# Side-chain changes in a minibinder against the hnRNP L-like RRM domain

The target is an RRM domain of human heterogeneous nuclear ribonucleoprotein L-like: SVVMVSGLHQLKMNCSRVFNLFCLYGNIEKVKFMKTIPGTALVEMGDEYAVERAVTHLNNVKLFGKRLNVCVSKQ

The starting binder has 79 residues: NRIAEELKNLIQEIMRYAEKATSNEKIVKDFKRKLRKLEKKINKVAGDKSLSDKEKYHKLVKILDGITEATQEFKRLIQ

Predicted complex (target, then binder):
Amino acid sequence: SVVMVSGLHQLKMNCSRVFNLFCLYGNIEKVKFMKTIPGTALVEMGDEYAVERAVTHLNNVKLFGKRLNVCVSKQ
Amino acid sequence: NRIAEELKNLIQEIMRYAEKATSNEKIVKDFKRKLRKLEKKINKVAGDKSLSDKEKYHKLVKILDGITEATQEFKRLIQ
Repeated sequence: SVVMVSGLHQLKMNCSRVFNLFCLYGNIEKVKFMKTIPGTALVEMGDEYAVERAVTHLNNVKLFGKRLNVCVSKQ
Repeated sequence: NRIAEELKNLIQEIMRYAEKATSNEKIVKDFKRKLRKLEKKINKVAGDKSLSDKEKYHKLVKILDGITEATQEFKRLIQ
């Protein structure tokens, strides 16, 4: 169960900050920033309910002048 | 200050979810108290005329770390 988050500030957002924001909504298996799409990370969460909560509460949150785009990833 | 407002909005969202995340009123109350102290720090930094914009930005980034650290501790306590 994977969330894709984009709109992350490339310099101010890192794995630790992403982990700590998403962990409120469920268990996190891993966080991986995509090398090919700057400001985009994949967050593997423990179940579909955690993914749904993360999308609901973090989508469109604004950090460092950028709005996060948080959606379900089928990968 | 746009960054200060962003961080305060994040705190409000986290507080809103925290009430749903556990029925343990003590843990929620303590967490909210920590977040409100961070909100006061945000306001103090944003209103500090002795700080340059760069200094404010740096301090606000550190406050974000405080927010996320408190959130991880809250998650640990309700697991």

The binder's first and third helices face a hydrophobic stretch of the target formed by Leu21, Leu24, Tyr25 and Phe64. Around it lie the target's polar Asn20, Asn27 and His57 and its basic Lys12, Arg17, Arg53 and Lys62. All structures and binding effects here are computed rather than measured, so they may be mistaken.

Each candidate is made from the current lead, the best design so far, and compared with it.

## E13Q + Q79I

Binder Glu13, in helix 1, hydrogen-bonds to target His57, and the binder's terminal Gln79 hydrogen-bonds to target Asn27. With E13Q + Q79I, the candidate ranks lower than the starting design and is set aside.

Its placement on the target is uncertain, so no new contacts can be read. Isoleucine cannot make a side-chain hydrogen bond, which may contribute, but either mutation could be responsible.

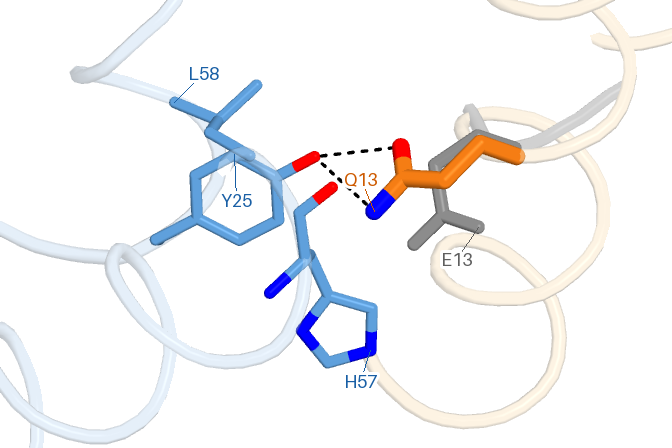
E13Q near target Tyr25, His57 and Leu58, with the old side chain in gray, the new one in orange and target residues in blue. Throughout, dashed lines are the polar contacts of just the one model drawn; the text follows the consensus of the predictions, so the two can differ.

## Q72R

Q72R replaces a helix 3 glutamine that rests against target Asn20 and Cys23. Predicted affinity rises, and this candidate becomes the current lead.

Arg72 keeps those contacts, reaches target Phe19 and hydrogen-bonds to Asn20. Its greater length and hydrogen-bonding tip probably outweigh the loss of a bond between binder Lys75 and target Asn27.

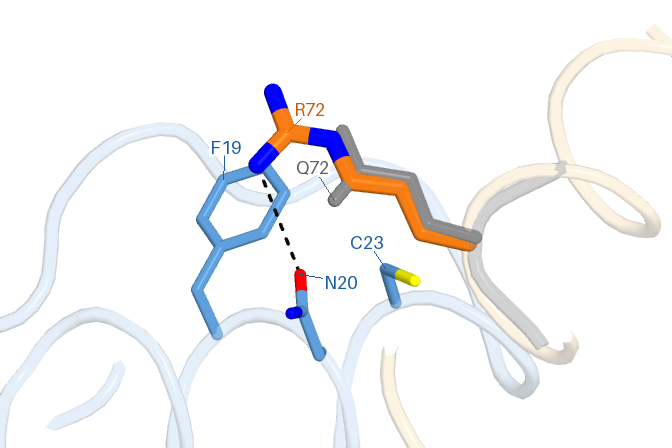
Q72R beside target Phe19, Asn20 and Cys23.

## E6T

Binder Glu6, in helix 1, lies along target Lys62, Leu63 and Phe64 and hydrogen-bonds to the backbone of Phe64 and Gly65. E6T is predicted to destabilize the complex severely and is not kept.

No reliable binding arrangement emerges. A carboxylate is well suited to accepting hydrogen bonds from backbone NH groups, and the short, neutral threonine probably cannot hold this target loop in the same way.

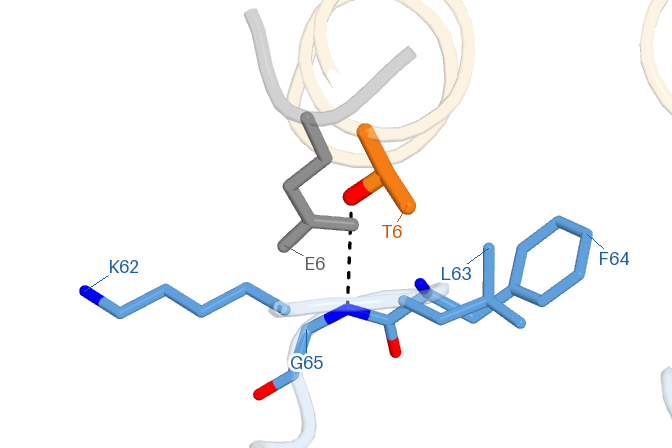
E6T with target Lys62, Leu63, Phe64 and Gly65.

## E6L + Y57W

E6L changes the same loop-binding glutamate, while Y57W enlarges a helix 3 tyrosine that touches target Lys12 and Phe64. The pair scores far below the current lead.

The modelled complex is too uncertain to interpret. Leucine cannot replace the glutamate's hydrogen bonds, a plausible cause, though the bulkier tryptophan may also carry a cost.

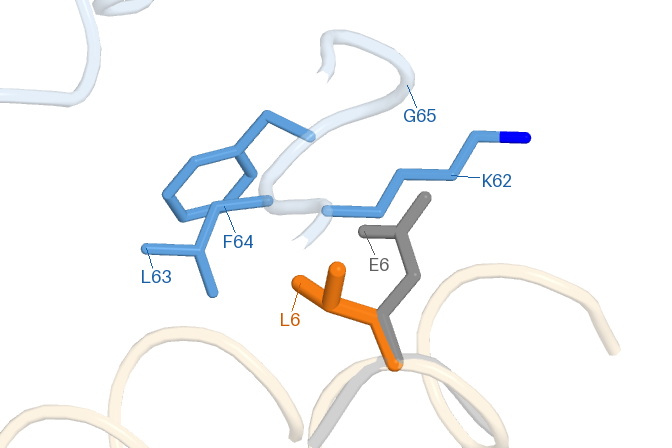
E6L laid onto the earlier design's pose, near target Lys62 through Gly65.

## T68G

In the current lead, Thr68 on helix 3 contacts target Asn20 and Leu21. Removing its side chain with T68G is predicted to strengthen binding greatly, and the mutation is carried forward with Q72R.

Gly68 only grazes Asn20, and binder Arg72 loses its contact with target Cys23, so the contacts alone do not explain the gain. Glycine usually costs helix stability, but here it may let the helix settle more comfortably against the target.

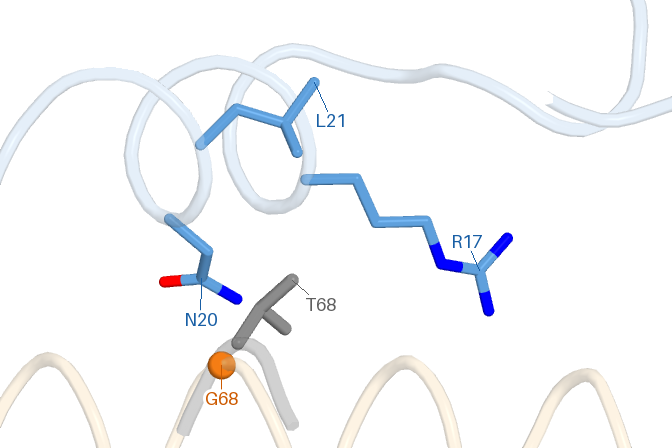
T68G opposite target Arg17, Asn20 and Leu21.

## D65R

Asp65, on binder helix 3, forms a salt bridge with target Arg17, and D65R reverses its charge. Predicted affinity falls sharply, so the aspartate stays.

The binder no longer has a well-defined position. The likely reason is that an attractive pair has become two arginines that repel each other.

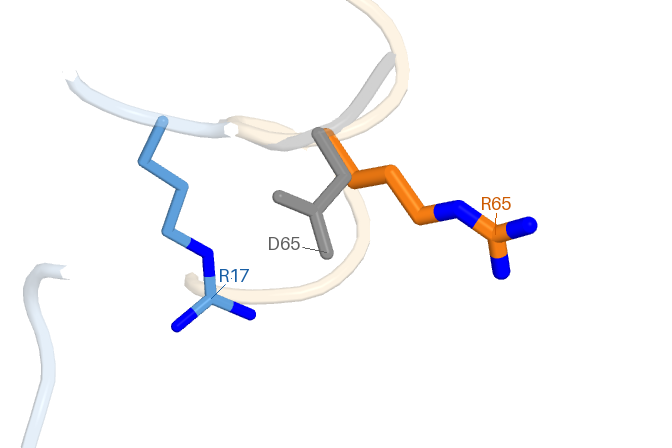
D65R superimposed on the earlier design's pose, next to target Arg17.

## Y17H

Y17H puts a smaller ring in helix 1, where tyrosine contacts target Leu24, Tyr25, Arg53 and His57. This candidate ranks much lower than the current lead.

His17 still touches Leu24 and Tyr25 and adds a hydrogen bond to the Leu24 backbone, but it misses Arg53 and His57. The new bond apparently cannot make up for the broad surface that tyrosine covers.

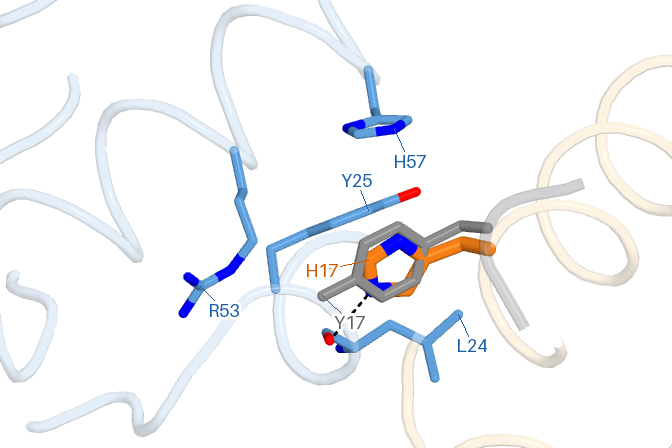
Y17H among target Leu24, Tyr25, Arg53 and His57.

## I3V

Near the start of helix 1, binder Ile3 leans on target Phe64. I3V shortens it by one carbon and leaves predicted affinity essentially unchanged, so the current lead keeps isoleucine.

Val3 also reaches Phe64, which suggests that the extra carbon adds little.

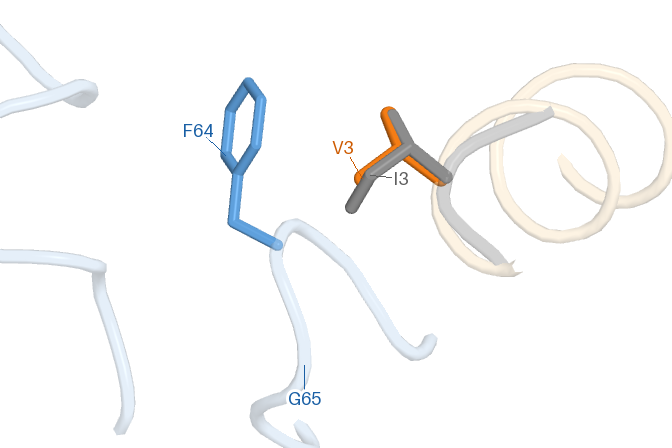
I3V near target Phe64 and Gly65.

## E6W + F74L

E6W replaces the glutamate bonded to the backbone of target Phe64 and Gly65, and F74L replaces a helix 3 ring that sits against target Leu24. Together they are predicted to weaken binding greatly, and both are dropped.

There is no trustworthy model of the new contacts. Tryptophan is bulky and lacks a carboxylate, which fits the earlier results at binder position 6, but the effect of F74L cannot be separated out.

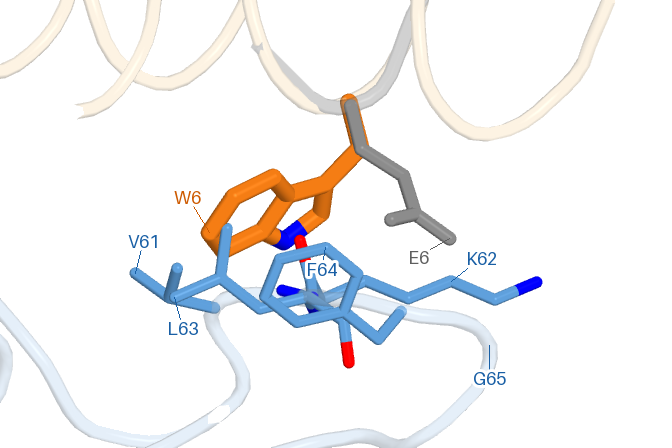
E6W laid onto the earlier design's pose, alongside target Val61 through Gly65.

## Y17Q + Q79M

Binder Tyr17 spans target Leu24, Tyr25, Arg53 and His57, while binder Gln79 hydrogen-bonds to target Asn27. The Y17Q + Q79M candidate scores far below the current lead.

Gln17 retains Leu24, Tyr25 and His57, hydrogen-bonding to the last, but loses Arg53. Met79 hardly reaches Asn27, and binder Arg2 now sits near the similarly charged target Lys62. As with histidine, a hydrogen bond seems a poor substitute for the tyrosine ring, although Q79M may share the blame.

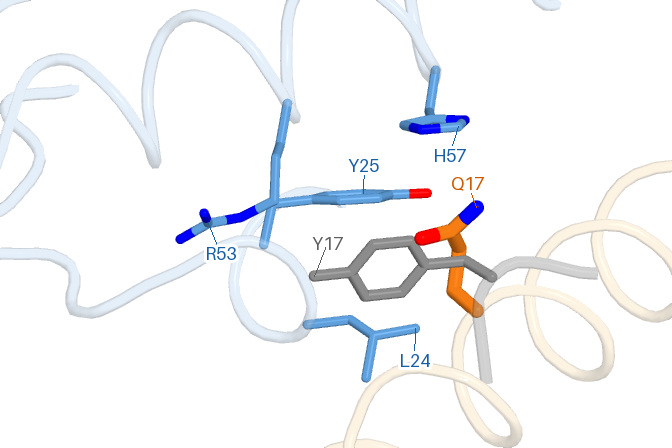
Y17Q with target Leu24, Tyr25, Arg53 and His57.

## E6Y + R72S

E6Y puts a ring where binder Glu6 meets the target's Phe64 loop. R72S shortens the arginine that contacts target Phe19 and hydrogen-bonds to Asn20. The combination is predicted to destabilize the complex markedly and is discarded.

How this candidate would dock is unclear. Both mutations remove side chains that hydrogen-bond to the target, on different helices, so either could account for the drop.

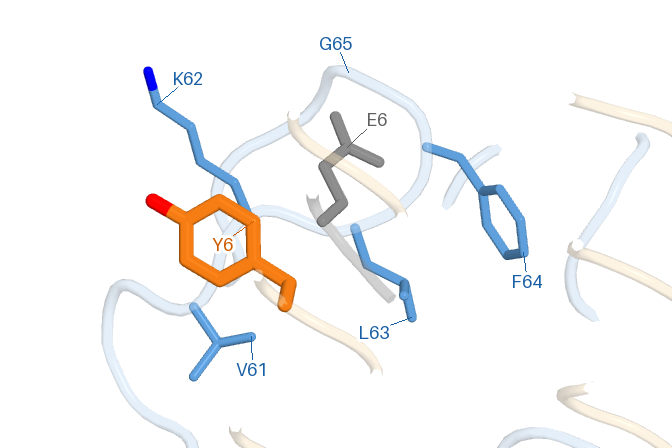
E6Y beside target Val61 through Gly65.

## E13N

In the current lead, Glu13 makes only glancing contact with target His57. E13N, which shortens it and removes its charge, ranks about level and is not adopted.

Asn13 brushes target His57 and Val61. The position appears peripheral in this design, which already lacks the hydrogen bond that Glu13 makes in the starting complex.

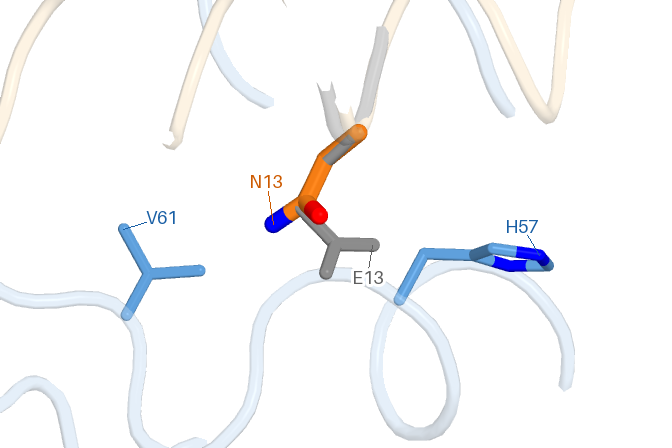
E13N near target His57 and Val61.

## G68A

G68A adds a methyl group to binder Gly68, which sits just within reach of target Asn20. Predicted affinity falls steeply, and glycine is retained.

The alanine variant cannot be placed with confidence. Glycine outranks both alanine and threonine, suggesting that the favored arrangement leaves no room for a side chain. Size is unlikely to be the whole story, since the larger threonine does allow a defined complex.

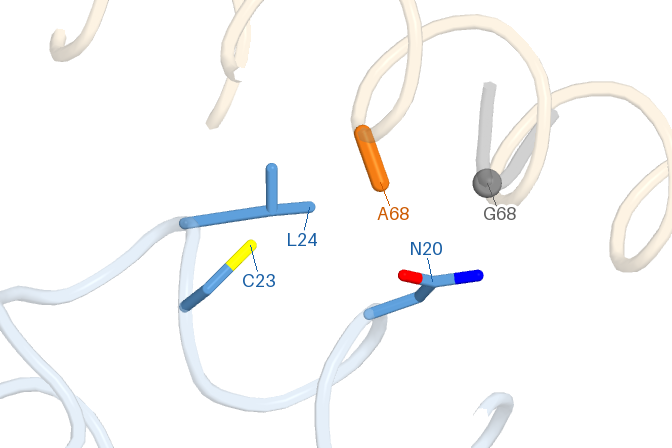
G68A facing target Asn20, Cys23 and Leu24.

## I3E

I3E introduces a charge where binder Ile3 makes hydrophobic contact with target Phe64. The candidate scores about the same as the current lead, which stays in place.

Glu3 only skims Phe64. Elsewhere, binder Val61 gains contact with target Lys12, and binder Lys75 loses its hydrogen bonds to the backbone of target Cys23 and Gly26. These shifts may cancel or simply matter little. Taken with I3V, they point to position 3 as a tolerant edge.

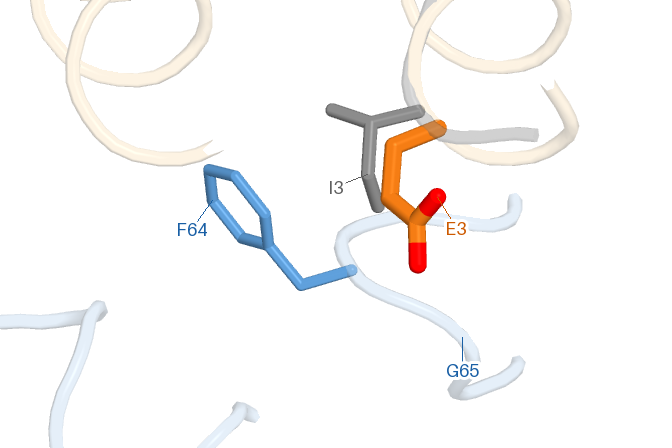
I3E next to target Phe64 and Gly65.

## E6Y

Here E6Y comes alone, replacing the glutamate that runs along target Lys62 to Phe64 and bonds to the loop backbone. It is predicted to weaken binding drastically and is not kept.

Once more the docking is unresolved. Tyrosine at this position is thus enough to cause a large drop without R72S. Small, aliphatic and aromatic replacements all appear in poorly ranked candidates, so the missing carboxylate is the likeliest common cause.

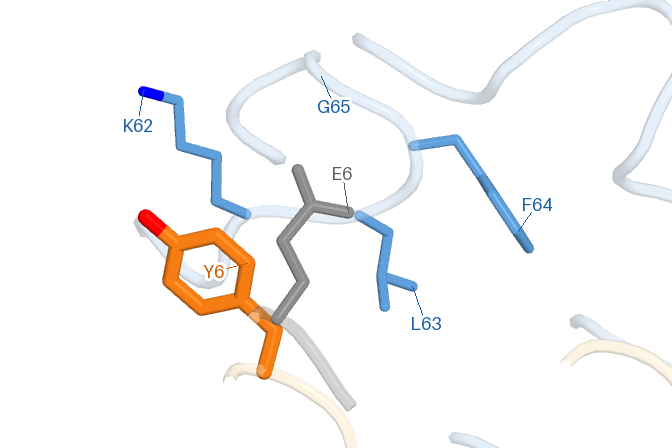
E6Y with target Lys62, Leu63, Phe64 and Gly65.

## Y57E + T71N

On binder helix 3, Tyr57 touches target Lys12 and Phe64, and Thr71 touches target Leu24. Y57E + T71N is predicted to stabilize the complex, and both mutations join the current lead.

Glu57 gives up Phe64 but forms a salt bridge with Lys12. Asn71 keeps the Leu24 contact and adds a hydrogen bond to the backbone of target Asn20, while binder Lys75 loses its bond to the backbone of target Cys23. Either new polar interaction could explain the gain, as neither mutation is tested alone.

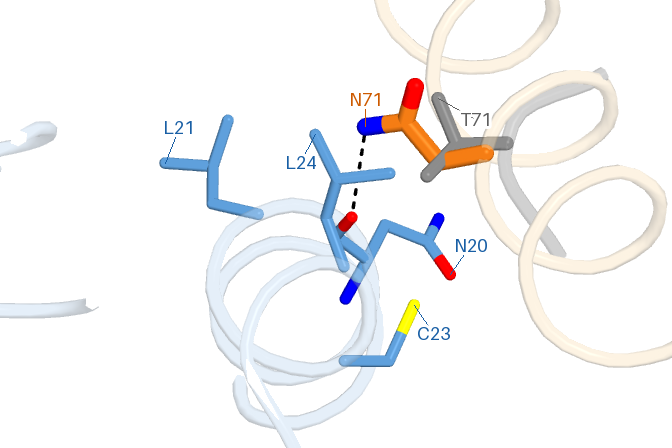
T71N beside target Asn20, Leu21, Cys23 and Leu24.

## The resulting design and what the target wants

The best design overall carries Y57E + T68G + T71N + Q72R. It ranks far higher than the start and has a confidently predicted interface.

Its sequence is: NRIAEELKNLIQEIMRYAEKATSNEKIVKDFKRKLRKLEKKINKVAGDKSLSDKEKEHKLVKILDGIGEANREFKRLIQ

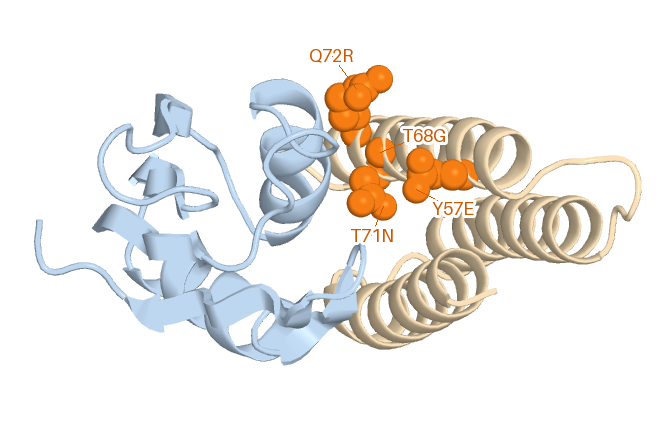
The whole final complex, with the target in pale blue, the binder in pale orange and side chains that differ from the start as orange spheres.

On binder helix 1, the predictions favor glutamate at position 6, to bond with the backbone of target Phe64 and Gly65, and tyrosine at 17, to cover target Leu24, Tyr25, Arg53 and His57. Binder positions 3 and 13 look more forgiving.

On helix 3, they favor aspartate at 65 opposite target Arg17, glycine at 68, and arginine at 72 reaching target Phe19 and Asn20. Binder Glu57 and Asn71 are favored as a pair. Binder Leu10, Ile14, Val61, Leu64 and Phe74 supply the modelled hydrophobic contact with target Leu21, Leu24 and Phe64, though none is varied alone.

The predictions argue against removing the binder's carboxylate at 6, trading its tyrosine at 17 for a smaller polar residue, placing a positive charge at 65, or adding even a methyl group at 68.